The target was the Tctex-type dynein light chain from Chloropicon.

Target sequence: MDIPAAGLDKADIETTVREAVGSTLGKSTFIHNKVDGWIAKVMETCLKRLAQSAKQYKYVVSCQIMQNAGAGSCVTSTYSWDPRTDDCITVDWQNDHILCIVSVYWLAV

Starting binder sequence: QSDERLLAILRELAKNLGGAVPDLGELDGYNVLLLQSVRRDANGVPIYTGILFAVPADDDDDDDDDDDDDEDERILRLAAEIFREAQ

The predicted pose of the binder on its target:
Amino acid sequence: MDIPAAGLDKADIETTVREAVGSTLGKSTFIHNKVDGWIAKVMETCLKRLAQSAKQYKYVVSCQIMQNAGAGSCVTSTYSWDPRTDDCITVDWQNDHILCIVSVYWLAV
Amino acid sequence: QSDERLLAILRELAKNLGGAVPDLGELDGYNVLLLQSVRRDANGVPIYTGILFAVPADDDDDDDDDDDDDEDERILRLAAEIFREAQ
């Protein structure tokens, strides 16, 4: 099944996002003055990789990072978009020190 | 129309970004709008947020007149206004 000009596959986008977050945050502890740099790198890495696979889309990438306290902190992804018809995905990622939520929205040009 | 859905997404995201200053740039063949902010949740825990809005850049964007029908450049400008108004 070879679909020319195929749309984006959510599973491929999730993989792209997890790799971008993992390569940026993988083994880090939570360091307040580095978080903005990490966020920028995660989002830019996501865009770079998404652009390599499909250039016909507008993207919105949202990245939230907070400390993983482990004591009942709850990081909840919030999106108001209907996932049944929308081109969006949300990825929850964490290590022992960091909670990270990335959402990607893509819309055809 | 994807523009209406996009603007709705951006307005929702803007609610969480008080004080953010939009930063326009180019990245990997895209025109981008980058915003970063930090806020605190109900427990005082800092939440760092970034938003990257990216529109494909065409190489042929050097028009002397502003009659280019490229909606992507217009919507990038509208997105920037949404975030400025949220301040």

All structures and outcomes described here were computed predictions, not laboratory measurements.

## Step 1

R5K/P46S left predicted binding about the same, and the starting design was retained. In the binder's first helix, lysine rested against target L107 as arginine had, consistent with both having a long aliphatic stem. Binder position 46 stayed at the fringe of the interface.

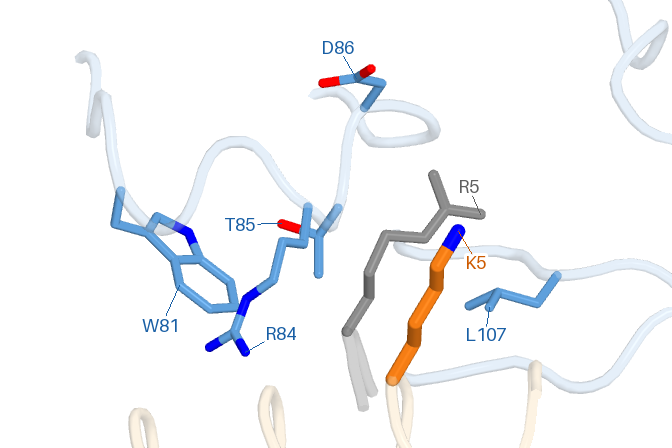
R5K near target W81, T85 and L107, with the old side chain in gray, the new one in orange and target residues in blue. The close-ups each come from a single predicted structure, whose polar contacts are dashed; a bond that most other predictions lack is treated as absent in the text.

## Step 2

Q36F/V45Q was predicted to bind more tightly and became the best design so far. In the binder's second strand, Q36 had hydrogen-bonded to the backbone of target D36, whereas phenylalanine lay against D36, I39 and A40 of that target helix. Binder position 45 remained marginal. Covering nonpolar helix surface probably helped, although the edits were not tested separately.

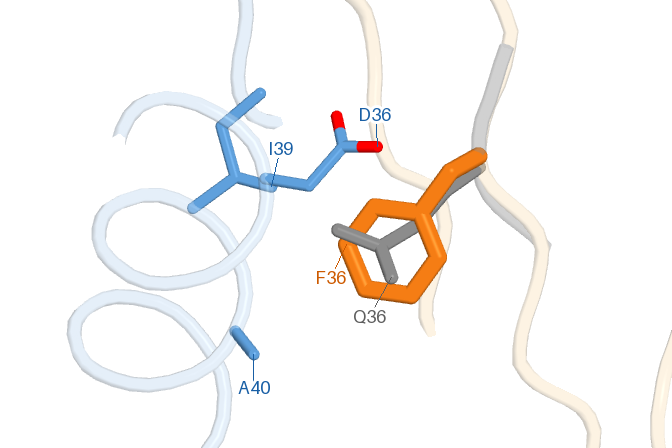
Q36F beside target D36, I39 and A40.

## Step 3

I9L/D28Y/F36Y/Y48F had a neutral predicted effect and was not kept. Binder F48 lost tyrosine's hydrogen bond to target H32 but still contacted target F30 and V35, while binder Y36 stayed on the target helix. Binder L9 additionally reached target V60 and W81, and binder Y28 reached target L47. Either aromatic ring seemed acceptable at 36 and 48, though gains and losses may have cancelled.

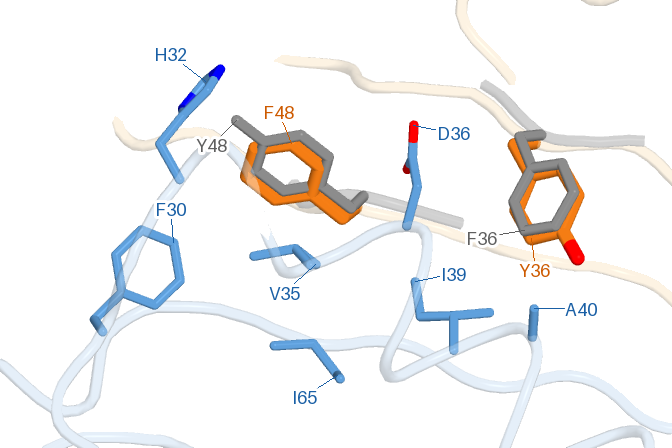
Y48F and F36Y with target F30, H32, V35, I39 and A40.

## Step 4

With L34M/I51V, the binder was predicted to bind worse than the best design so far. Methionine in the second strand reached target M43 and E44, where leucine had only grazed M43. Valine kept isoleucine's light contacts. These contacts did not explain the decline.

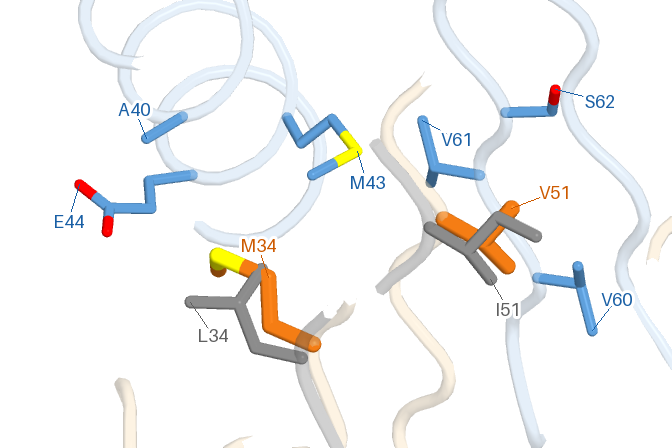
I51V and L34M near target M43, E44 and V60 to S62.

## Step 5

The predicted effect of S2G/D3N/F36L/F53M was negative. The binder's first helix lost its hydrogen bond from S2 to the backbone of target A108, and its salt bridges from D3 and R5 to target K58 and D87. Binder L36 fell short of target A40. These losses plausibly outweighed the closer contact of binder M53 with target V60.

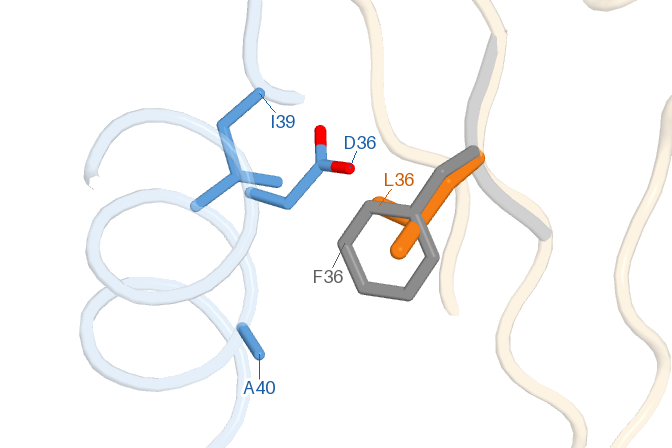
F36L beside target D36, I39 and A40.

## Step 6

A14K/L27I/D28E/F53L was predicted to bind better and was carried forward as the best design so far. Like their predecessors, binder I27 lay against target E44 and L47, and binder E28 against target K48. Binder K14 made no stable target contact, and L53 only brushed the target strand. The nearly unchanged contacts offered no explanation for the gain.

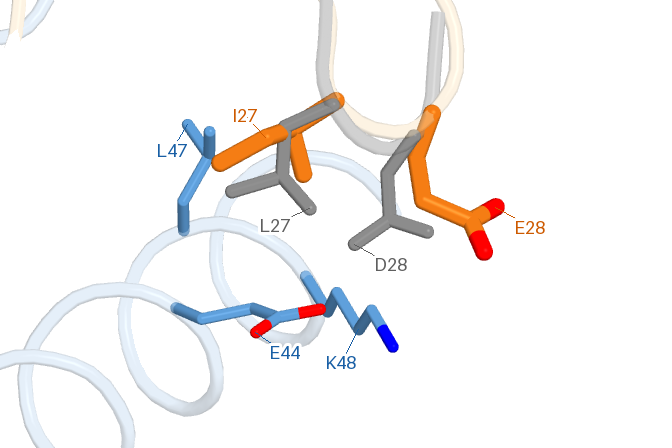
L27I and D28E with target E44, L47 and K48.

## Step 7

L10V/T49N/G50R/A54S was predicted to bind much more weakly. In the binder's third strand, R50 kept glycine's backbone hydrogen bond to target C63 but placed a long, charged side chain on target I39 and M43. Binder F36 lost target I39 and A40, suggesting that arginine crowded it out. Binder V10 also fell short of target V60, while binder N49 gained a hydrogen bond to target Q64.

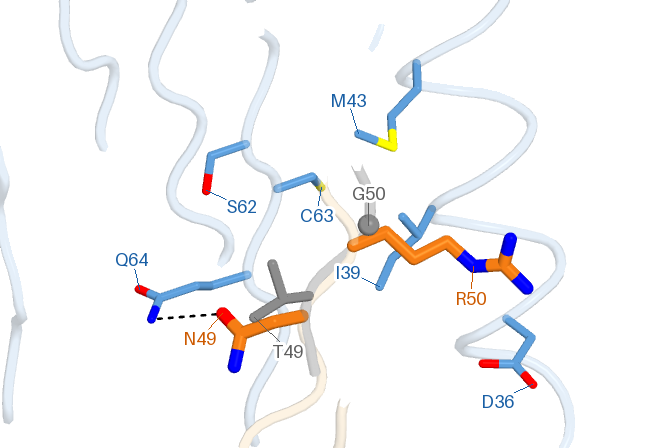
G50R and T49N near target I39, M43, C63 and Q64.

## Step 8

L10F/L34M/L52Y/A54F had a negative predicted effect. Binder F54 spread over target M43, L47, Y59 and V61, where alanine's side chain had met only L47. However, binder Y52 lost target L47, and binder F10 had little hold on target V60. The backbone pairing at 52 and 54 survived, so the bulkier rings may simply have fitted less well.

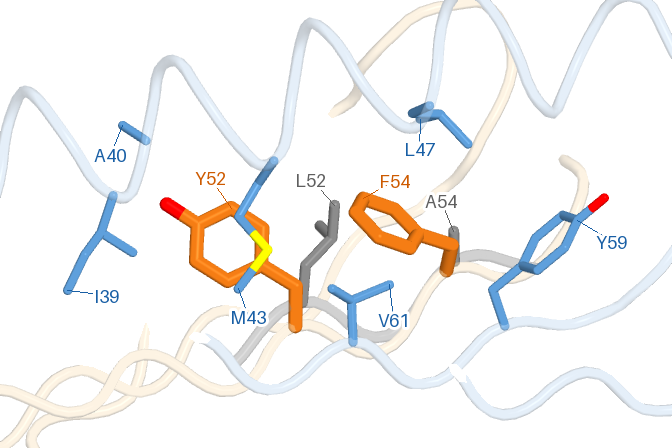
A54F and L52Y among target M43, L47, Y59 and V61.

## Step 9

The E28Q/I51V variant was predicted to bind more weakly. Binder Q28 still lay against target K48, and the light contacts at binder position 51 were unchanged. Removing a negative charge beside a lysine may have cost some attraction, but no salt bridge had been modelled there and the cause remained unclear.

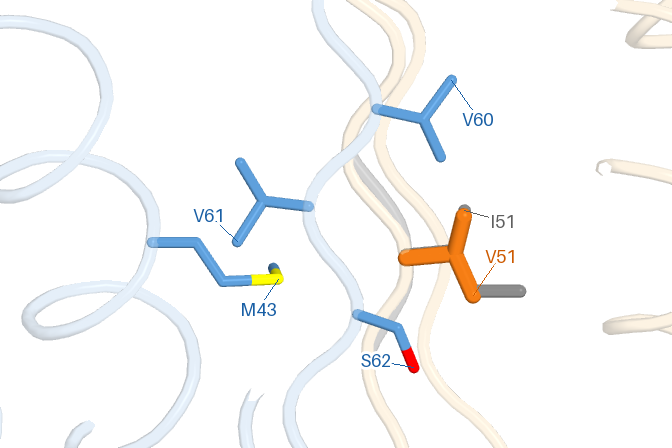
I51V near target M43, V60, V61 and S62.

## Step 10

For L13N/E28I/Y30F/L53M, the predicted effect was strongly negative. In the first helix, polar N13 gave up leucine's contact with target S62, and neighboring L10 lost target V60. Along the target helix, binder I28 lost target K48, and binder F30 lost target L47. Loosening in both regions probably contributed.

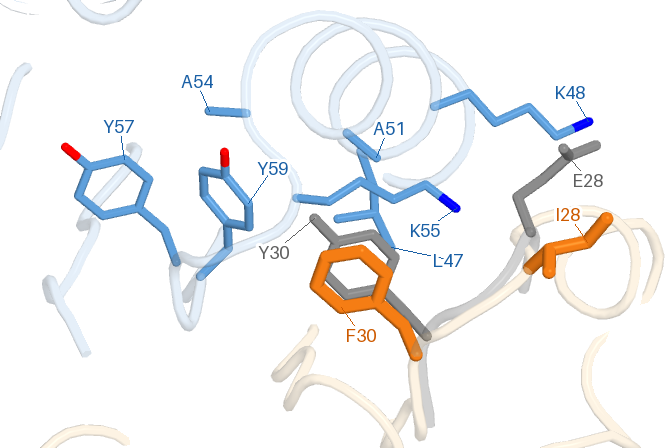
Y30F and E28I with target L47, K48, A51 and Y59.

## Step 11

I47Q/T49M/G50S/P56Q was predicted to bind far worse. At one end of the binder's third strand, Q47 only skimmed target Q64 and M66, which isoleucine had covered. At the other, binder Q56 exchanged proline's contacts with target Y57, K58 and V109 for a hydrogen bond to the backbone of target K55. Binder S50 met target I39 while binder F36 lost target A40, again hinting at little room around position 50.

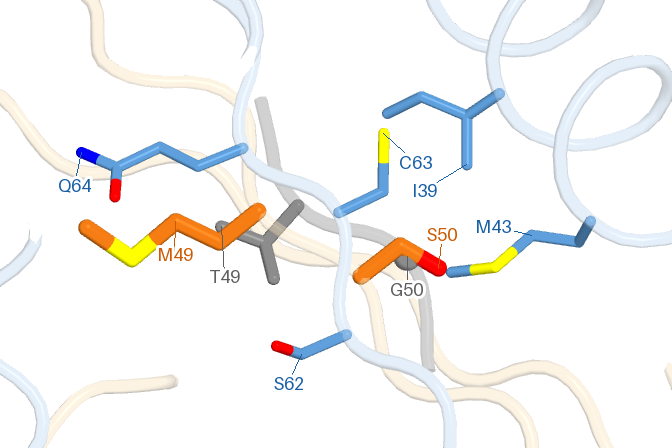
G50S and T49M near target I39, M43, C63 and Q64.

## Step 12

Much weaker binding was predicted for I9K/V32T/F36Y/L52Q. Binder Q52 kept leucine's contacts but set a polar amide against hydrophobic target M43 and L47, a likely mismatch. Binder K9 left target Y105 and L107, and the first helix also lost its polar links to target A108, K58 and D87. Binder Y36 hydrogen-bonded to the backbone of target D36 but no longer covered A40.

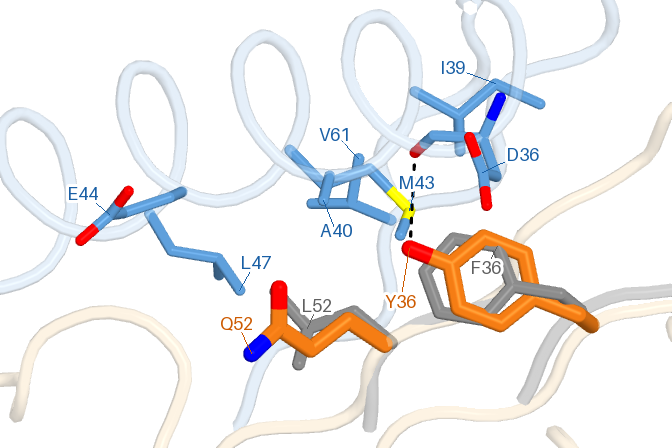
L52Q and F36Y with target D36, I39, M43 and L47.

## Step 13

D3L/R5G/Y48V/T49L had a large negative predicted effect. The binder shifted on the target, and the edits at 3 and 5 removed the salt bridges to target K58 and D87. Binder V48 retained backbone pairing with target I65 but lost target F30 and H32, both of which an aromatic ring had reached. Losses in either region could have unseated the binder.

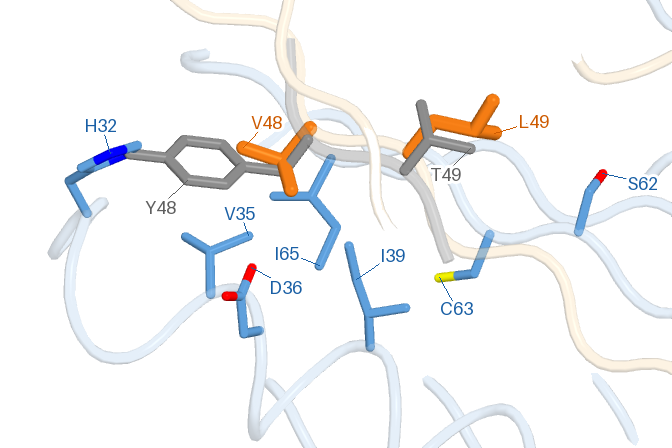
Y48V and T49L near target H32, V35, I39 and I65.

## Step 14

With L10A/L52K, the design was predicted to bind much more weakly. Binder A10 no longer reached target V60, and binder K52 brought a charge to target M43 and L47. The binder moved, and its L13 and Y30 lost target S62 and L47, respectively. As with glutamine, a polar side chain appeared ill suited to position 52, although the loss at 10 could also have been responsible.

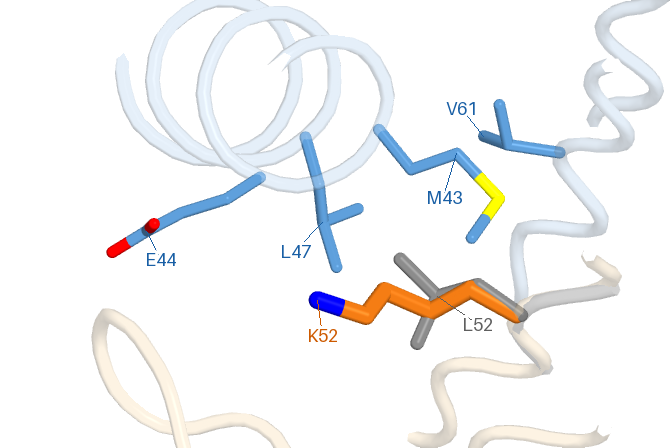
L52K among target M43, E44, L47 and V61.

## Step 15

The predicted effect of D3S/L6Q/F36Y/L53Q was strongly negative. Binder S3 lost the salt bridge to target K58, and binder Q6 left target L107. The binder's unedited S2 and R5 lost their contacts too, suggesting that the start of the helix had disengaged. Binder Y36 retained only target I39.

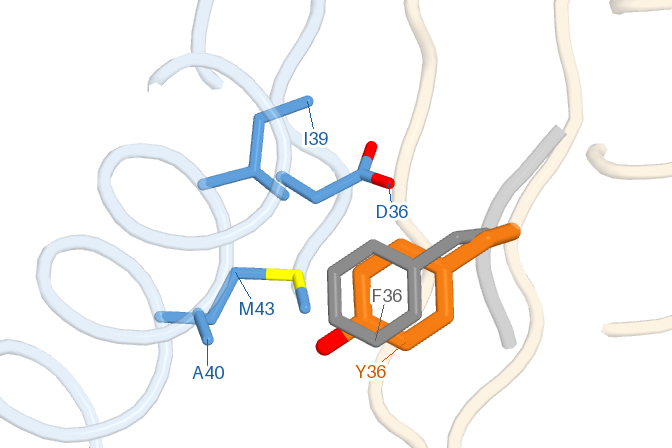
F36Y beside target D36, I39, A40 and M43.

## Step 16

E28A/I47K/Y48R/L52I was predicted to bind far worse. Binder R48 formed a salt bridge with target D36 but abandoned target F30 and H32. Binder I52, branched closer to the backbone than leucine, contacted target V61 instead of L47, while binder K47 stayed on target Q64 and M66. The new charge pair apparently could not make up for the lost contacts.

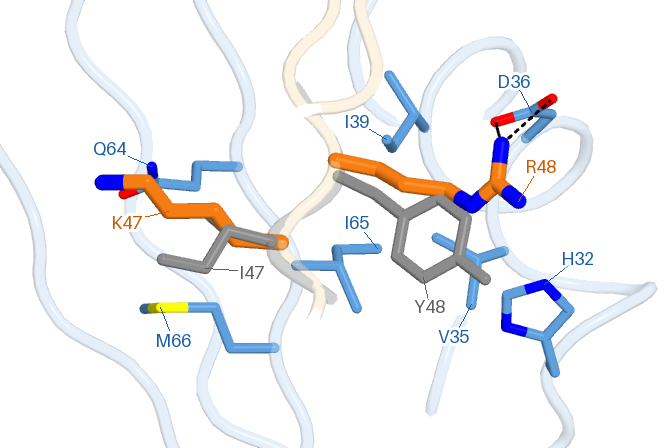
Y48R and I47K with target H32, V35, D36, Q64 and M66.

## Step 17

Weaker binding was predicted for Y30M/F36Y/I51G/P56Y. Binder M30 preserved tyrosine's contacts, but binder Y56 met target K55 in place of Y57, K58 and V109. The first helix lost contacts made by D3, L10 and L13. Glycine at 51 may have weakened the third strand's support for that helix, though this edit was not isolated.

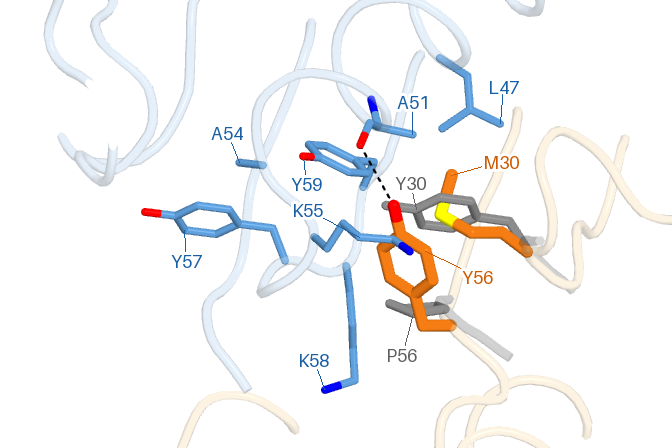
Y30M and P56Y near target L47, A51, K55, Y57 and Y59.

## Step 18

N31D/I51V was predicted to bind about as well as the best design so far and was not kept. Binder position 31 stayed clear of the target, and V51 made only glancing contacts. Valine thus appeared tolerable, pointing tentatively to its partner edits as the cause of the declines in steps 4 and 9.

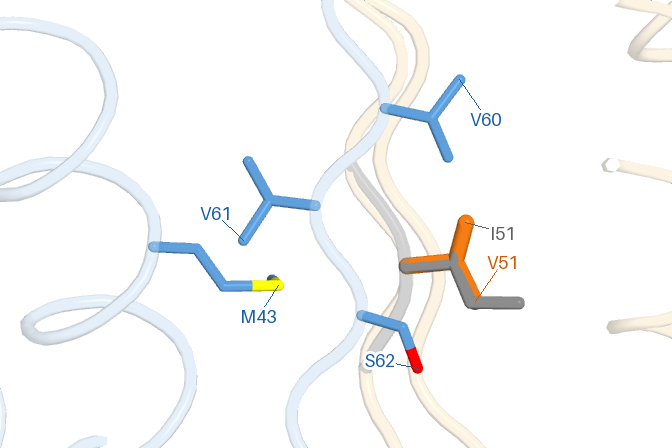
I51V with target M43, V60, V61 and S62.

## Final design and target preferences

The best design overall came from step 6. It carried A14K/L27I/D28E/Q36F/V45Q/F53L and was predicted to bind far more tightly than the starting design, with a confidently modelled interface.

Final binder sequence: QSDERLLAILRELKKNLGGAVPDLGEIEGYNVLLLFSVRRDANGQPIYTGILLAVPADDDDDDDDDDDDDEDERILRLAAEIFREAQ

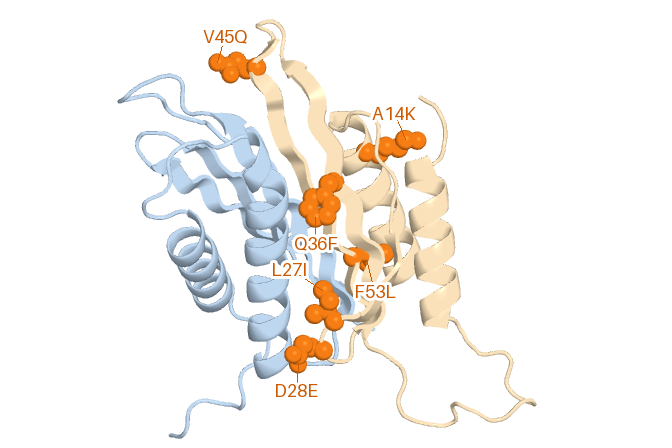
The final complex, with the target in pale blue, the binder in pale orange and side chains that differ from the start as orange spheres.

The predictions favored a binder strand whose backbone at 48, 50, 52 and 54 paired with target I65, C63, V61 and Y59. Its preferred residues were an aromatic at 48 for target F30, H32 and V35, glycine at 50, leucine at 52 for target M43 and L47, and alanine at 54. Binder I47 and P56 held the strand's ends. Against the target helix, the predictions favored an aromatic at binder position 36, hydrophobic bulk at 27 and 30, and possibly glutamate at 28 beside target K48.

In the binder's first helix, the favored pattern was aliphatic side chains at 6, 9, 10 and 13, covering target L107, Y105, V60 and S62. Binder S2 hydrogen-bonded to target A108, and binder D3 and R5 paired with target K58 and D87.

The predictions disfavored variants with polar or shortened side chains at the hydrophobic positions, a side chain at 50, no ring at 48, or loss of the helix's salt bridges. Added contacts elsewhere did not rescue them. Because every step combined edits, these preferences for individual positions remained inferences.